Minibinder replacements against a Micromonospora STAS domain protein

The starting design was an 81-residue minibinder that laid two helices and an N-terminal loop against its target, a STAS domain-containing protein from Micromonospora. All structures here were computed, and every statement about binding came from a prediction of the interface, not a measurement.

Target sequence: MSDEQPIMWLSCHPGTDVTRISVAGELDLSNAHLLTELVETTVAASAPLVVIDLSEVSFFGAYGTSALVLAQRVLTGHGRRLILHRPSPLVRRVLGVTGTLAAFEVVDRPALPAVDHGSARPVVPMGSES

Starting binder: NNYGGYNMTKKELEAALAYEKFALKVAKLQIERAKEKVEEARKESKEALKKAEDRLEHLKTLKIILKTYIKVLEEEIEEMN

This is the structural model for those sequences.
């Protein structure tokens, strides 16, 4: 018989320099809170840079936007830097028309800067904010 | 400069609009429940009040985002007529 699959998946991969959160599928009113809860429960132990990978997001709207805004607020409130990685054209459009896109640091390229595995140093590059 | 070059068909816009209108109704109910939680927390402690107020503020922000996106969707659909 067919398996009922969740319409959205979250994962969190902690690291010394980068904590990576991946979102896949349909981020909607039924599940957007799970992203903010993941951020809230992991922020104290997160790396100085937190990346939310949005490259596999296939549905996005106001609830998803609100979840990202809250995630940003929580992370910056704990001294973390947030990057949105590879938001799909849909995600970027919704952030743009809702007036929230400018609040986020967005990286569109497939690769992020290399990170040093095994290092426990929470150093954030200062020049990337100017 | 466009927002990622994404162009929705009229059917896609109408589906998104219907969904966001439903989501707005849900958010309005969540706001009313959150207001009740603020009143309950006002009787308990300052910490409980802070948590309830933060939740209410988040939902109010969501309502603004919903109304903004609905307006954009309505305008784009009208431009196609």
């Amino acid at each position: 018989m067919s398996d009922e699959q969740p319409i959205m998946w979250l994962s969190c991969h902690p690291g010394t320099d980068v904590t990576r959160i991946s979102v896949a599928g349909e981020l909607d009113l039924s599940n957007a809170h799970l992203l903010t809860e993941l951020v809230e429960t992991t922020v104290a132990a997160s790396a100085p840079l937190v990346v939310i990978d949005l490259s596999e997001v296939s549905f996005f709207g106001a609830y998803g936007t609100s979840a990202l805004v809250l995630a940003q607020r929580v992370l910056t409130g704990h001294g973390r830097r947030l990057i949105l990685h590879r938001p799909s054209p849909l995600v970027r459009r919704v952030l743009g028309v809702t007036g929230t896109l400018a609040a986020f640091e967005v990286v569109d390229r497939p690769a992020l800067p290399a990170v040093d595995h095994g290092s426990a140093r929470p150093v954030v590059p200062m020049g990337s904010e100017s | 400069n466009n927002y990622g070059g994404y162009n929705m068909t009229k059917k896609e816009l109408e589906a998104a609009l219907a969904y966001e209108k439903f989501a707005l109704k849900v958010a309005k109910l969540q706001i009313e429940r959150a207001k009740e939680k603020v009143e309950e927390a006002r009787k308990e402690s300052k910490e409980a009040l802070k948590k309830a107020e933060d939740r209410l503020e988040h939902l109010k922000t969501l309502k603004i985002i919903l109304k903004t996106y609905i307006k954009v969707l309505e305008e784009e659909i009208e431009e196609m007529n």

The binder's first helix covered target residues D28, L29, F59, A62 and Y63. Its second helix ran across the target's G61 to L70 stretch and the helix bearing R93, V94, V97 and T98, while its loop lay around target R93. Each mutant was made from, and compared with, the best design so far, called the template.

L13A shortened a first-helix leucine that only grazed target R93. Computed binding went down. The alanine had no stable contact with the target, and the loss of so marginal a touch did not explain the result.

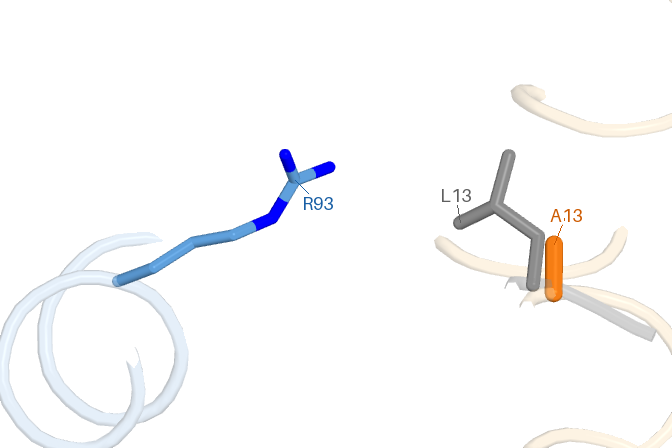
L13A beside target R93, with the old side chain in gray, the new one in orange and target residues in blue. The close-ups each come from a single predicted structure, whose polar contacts are dashed; some don't hold up in repeat predictions, and the text doesn't count them.

E76A removed a second-helix glutamate that formed a salt bridge with target R93. The replacement was predicted to be harmless. The bridge disappeared, as did the contacts of binder Y3 with target G96 and V97, which suggested that these interactions were dispensable. The template stayed as it was.

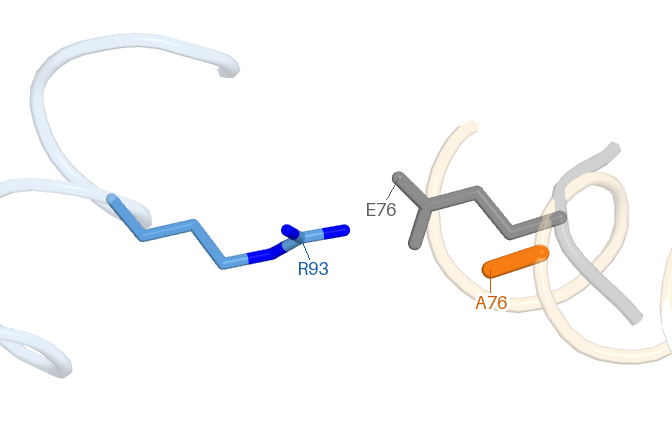
E76A and target R93.

E20R+E76I replaced two glutamates, one hydrogen-bonded from the first helix to the backbone of target A62 and the other paired with target R93. Predicted affinity fell sharply, and the binder could no longer be placed reliably. Since position 76 had tolerated alanine, suspicion fell on the long, positive arginine at 20, although it was never tested alone.

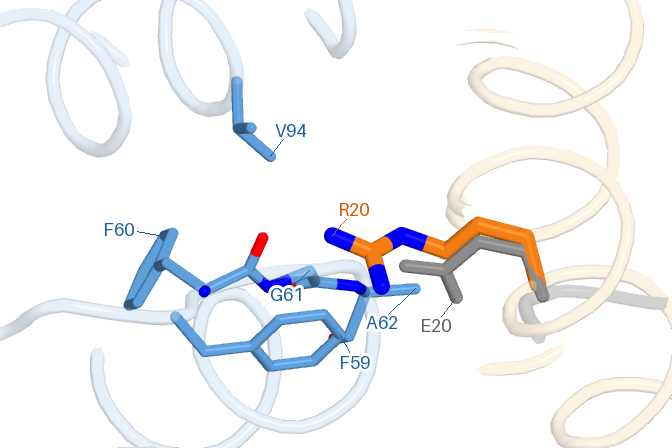
E20R overlaid on the template's pose, near target F59, F60, G61, A62 and V94.

In Y6W+V72G, the binder exchanged a loop tyrosine lying against target P89, L90 and R93 and a second-helix valine resting on target V97. The pair was predicted to be harmful. The tryptophan kept only P89, the glycine hardly reached V97, and binder Y3 lost target R93, G96 and V97. Thinner packing or a helix loosened by glycine could have been responsible.

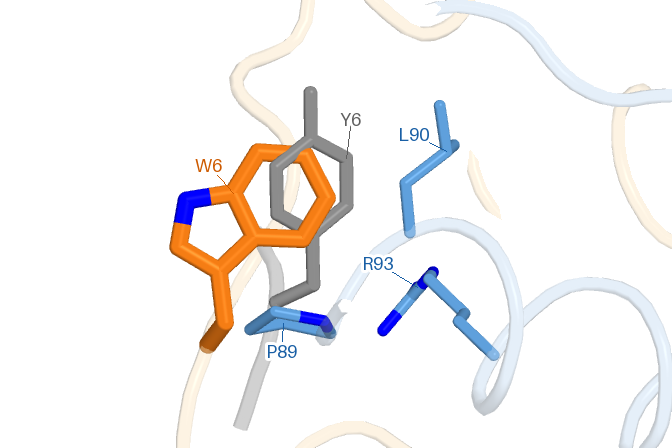
Y6W with target P89, L90 and R93.

Y6V changed only the loop tyrosine that touched target P89, L90 and R93. Computed binding held about level, and the template was retained. The valine just brushed R93, and binder Y3 lost the same contacts as before. The loop's packing therefore seemed to matter little, pointing to the glycine or the tryptophan's bulk in the previous mutant.

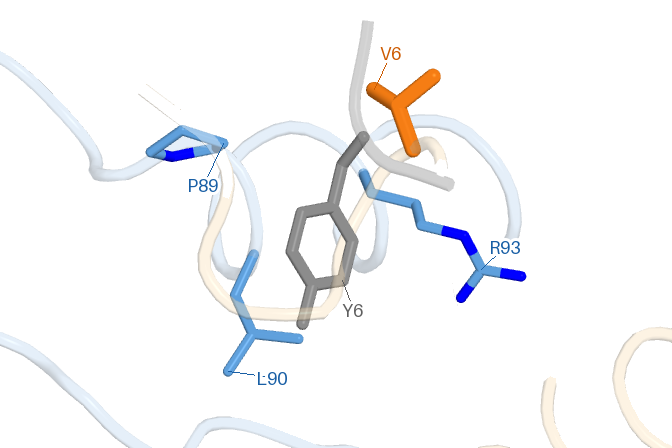
Y6V with target P89, L90 and R93.

A27S+E76D added a hydroxyl to a first-helix alanine at the edge of target Y63 and shortened the acid bridging to target R93. Predicted affinity fell. Yet the serine still skimmed Y63, the aspartate kept the bridge, and binder Y3 gained a hydrogen bond to the backbone of target G96. The contacts offered no explanation.

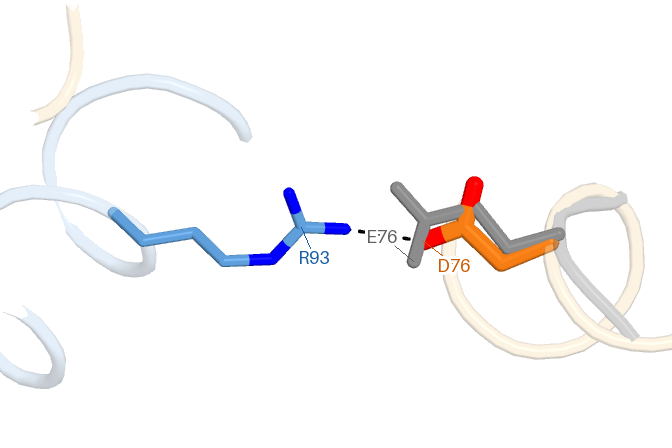
E76D and target R93.

I65P replaced a second-helix isoleucine seated among target A62, T65, S66 and T98. Computed binding went down steeply, leaving no trustworthy bound arrangement. Proline lacks the backbone hydrogen that a helix needs for bonding, so it may have disturbed the helix as well as the packing.

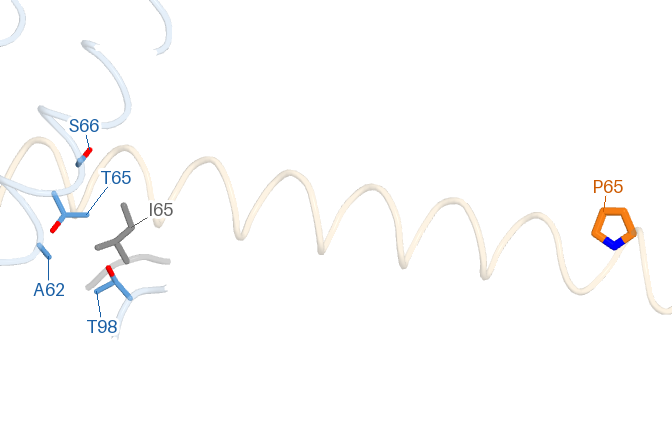
I65P overlaid on the template's pose, among target A62, T65, S66 and T98.

I65Q put glutamine in the same spot, between target A62, T65, S66 and T98. It was predicted to be very harmful, and the binder's position was again uncertain. Glutamine suits helices well, so the likelier problem was a polar amide where a hydrophobic side chain had been buried.

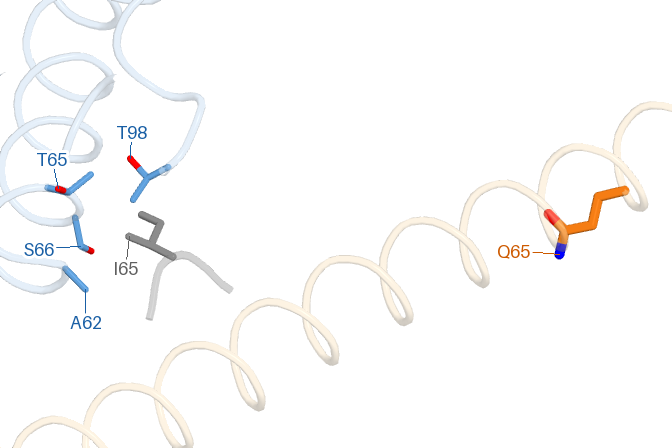
I65Q overlaid on the template's pose, among target A62, T65, S66 and T98.

I65T swapped that isoleucine, with the same target neighbors, for a smaller residue that also branches next to the backbone. Predicted affinity fell, though less than with proline or glutamine. No dependable pose emerged. Threonine perhaps preserved some of isoleucine's shape while offering too little nonpolar surface.

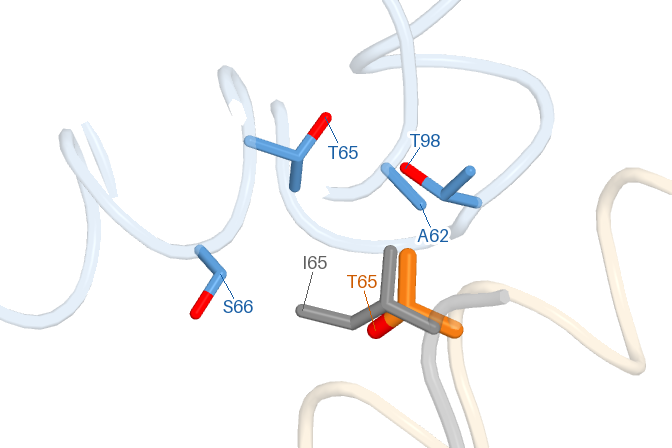
I65T with target A62, T65, S66 and T98.

Y19R replaced a first-helix tyrosine that lay against target D28, L29 and F59 and hydrogen-bonded to the L29 backbone. Computed binding went down, and the arginine's contacts could not be assigned with confidence. Any attraction to D28 apparently failed to make up for the ring and its hydrogen bond.

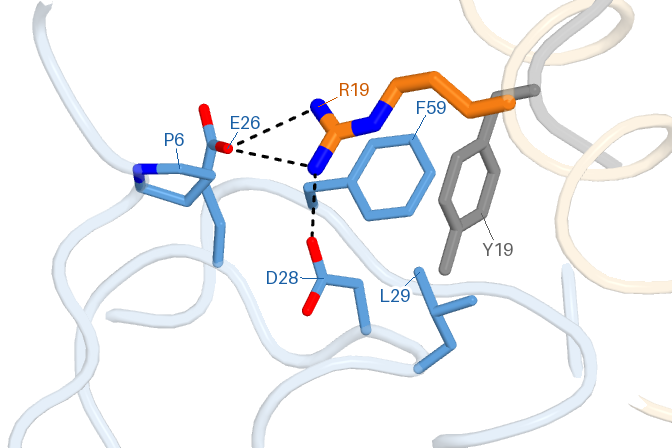
Y19R with target P6, E26, D28, L29 and F59.

Y3R altered a loop tyrosine that spread over target R92, R93, G96, V97 and L101. Predicted affinity rose, and this mutant became the template. The arginine made no lasting contact with the target, so the contacts did not account for the gain, but the tyrosine's packing was evidently unnecessary.

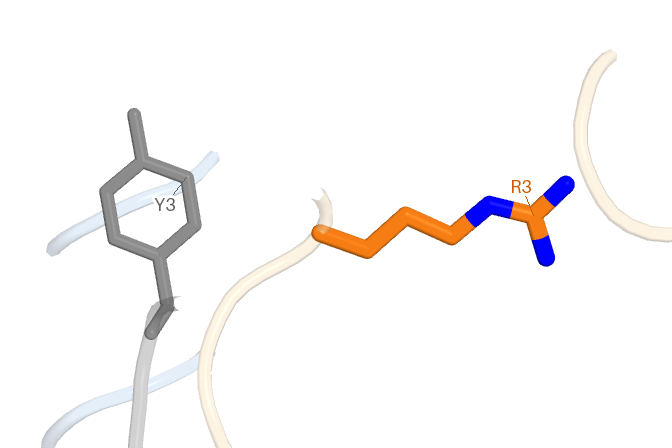
Y3R, with the earlier binder overlaid on the mutant's pose and no target residue near enough to draw.

Y19V+I65W shrank the tyrosine on target D28, L29 and F59 and enlarged the isoleucine on target A62, T65, S66 and T98. Together they sent computed binding far down, with no reliable placement of the binder. A gap at 19, crowding at 65 or both were plausible causes.

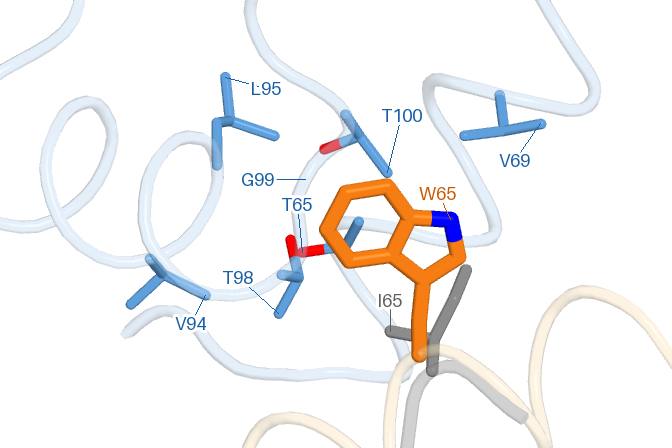
I65W overlaid on the template's pose, near target T65, V69, V94, L95 and T98.

F22D put an acid in place of a first-helix phenylalanine that leaned on target L29. The fall in predicted affinity was large. The aspartate found no steady partner. A charge beside a leucine was probably costly, and aspartate is also a poor helix former.

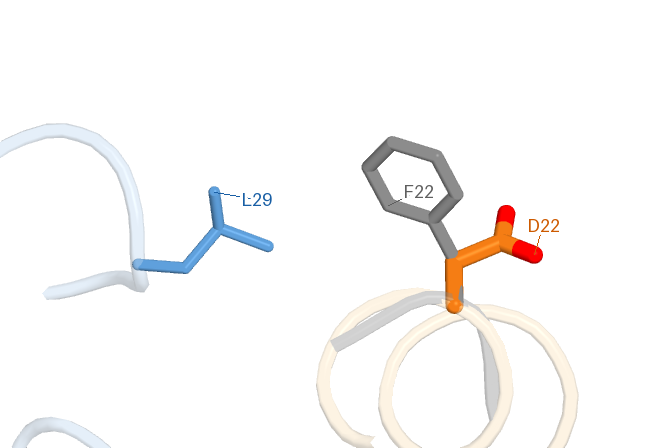
F22D and target L29.

F22V+H58D changed the same phenylalanine on target L29, along with a second-helix histidine that lay against target S66 and L70. The combination was predicted to be helpful, and both replacements joined Y3R in the template. The valine made no steady target contact, while the aspartate kept L70 and formed a salt bridge with target R73. That bridge was a plausible source of the gain, though neither replacement was tested alone. Because valine also gave up L29, the harm from F22D probably owed more to aspartate itself than to the missing ring.

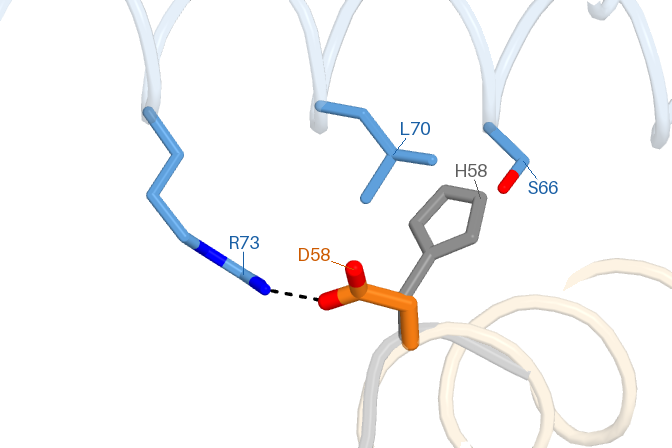
H58D with target S66, L70 and R73.

L66Y enlarged a second-helix leucine that touched target A62. Computed binding went down a long way, and the complex could not be modelled with confidence. The binder sat close to the target's backbone here, probably leaving too little room for a tyrosine ring.

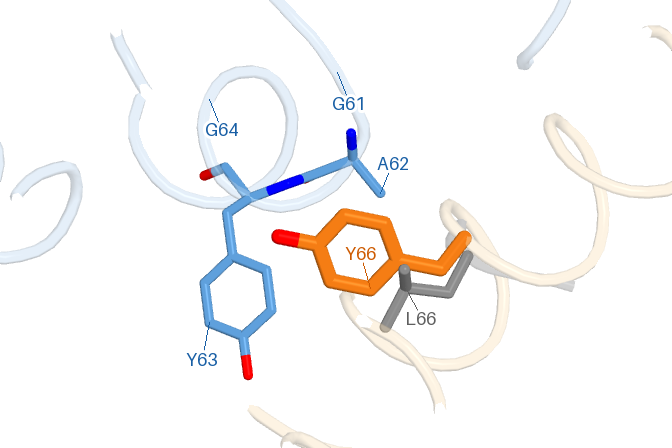
L66Y overlaid on the template's pose, near target G61, A62, Y63 and G64.

L62S+I65Y replaced neighbors on the second helix, the leucine against target A62, Y63 and S66 and the isoleucine against target A62, T65, S66 and T98. Predicted affinity fell heavily, and no convincing pose remained. Serine may have stripped away hydrophobic packing while tyrosine overfilled its site, but their effects could not be separated.

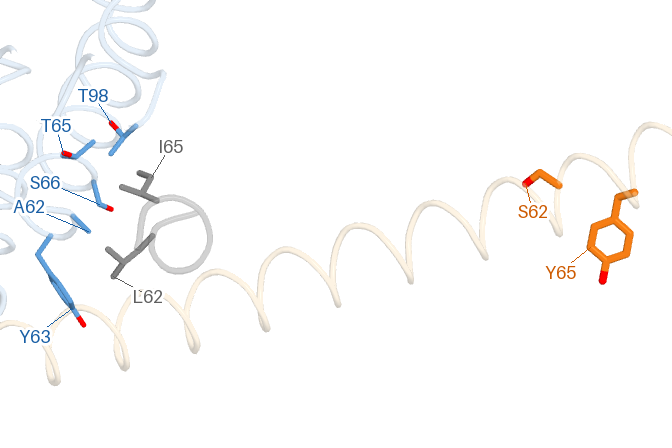
L62S+I65Y overlaid on the template's pose, with target A62, Y63, T65, S66 and T98.

T68I exchanged a second-helix threonine resting on target T98 for isoleucine. Computed binding went up, and the replacement was kept. The isoleucine touched target V97 and T98 only lightly, so closer packing did not explain it. It may have favored the helix or better suited the nonpolar surroundings.

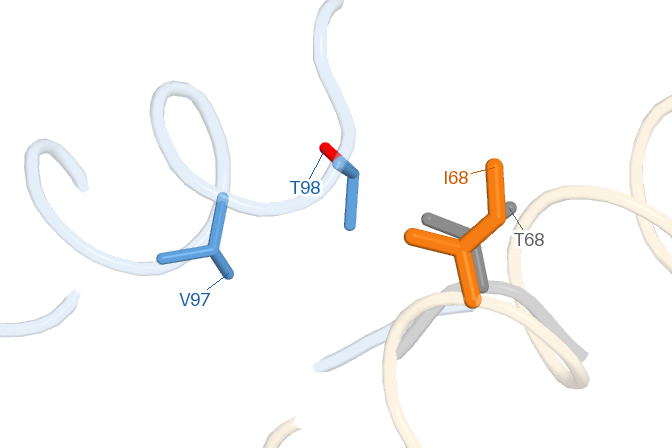
T68I with target V97 and T98.

The best design was thus Y3R+F22V+H58D+T68I, with a confidently modelled interface and a predicted affinity far above that of the starting design.

Final binder: NNRGGYNMTKKELEAALAYEKVALKVAKLQIERAKEKVEEARKESKEALKKAEDRLEDLKTLKIILKIYIKVLEEEIEEMN

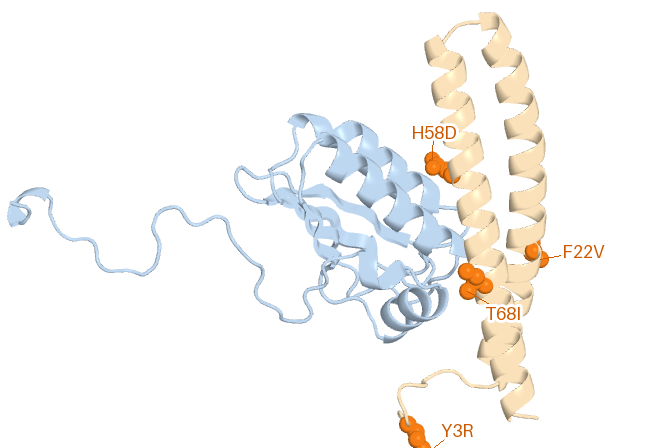
The whole final complex, with the target in pale blue, the binder in pale orange and the side chains that differ from the start as orange spheres.

Overall, the predictions favored a closely fitted hydrophobic center, with binder L62, I65 and L66 gathered around target A62. Medium-sized aliphatic side chains suited this patch, and every mutant that brought in a polar residue, an aromatic ring or proline lowered computed binding. They also favored tyrosine at binder position 19, against target D28, L29 and F59. Binder Y69 and V72 covered the area around target V97, and binder A23 and Q30 met target Y63, though none of these was tested alone.

Around that center, the predictions favored isoleucine at binder position 68, arginine over tyrosine at 3, and an aspartate at 58 facing target R73, accompanied by valine at 22. The loop's aromatic contacts and the salt bridge to target R93 appeared optional. Predicted affinity argued against aspartate at 22 and alanine at 13 and, less certainly because they came in pairs, against E20R+E76I, Y6W+V72G and A27S+E76D as individual replacements.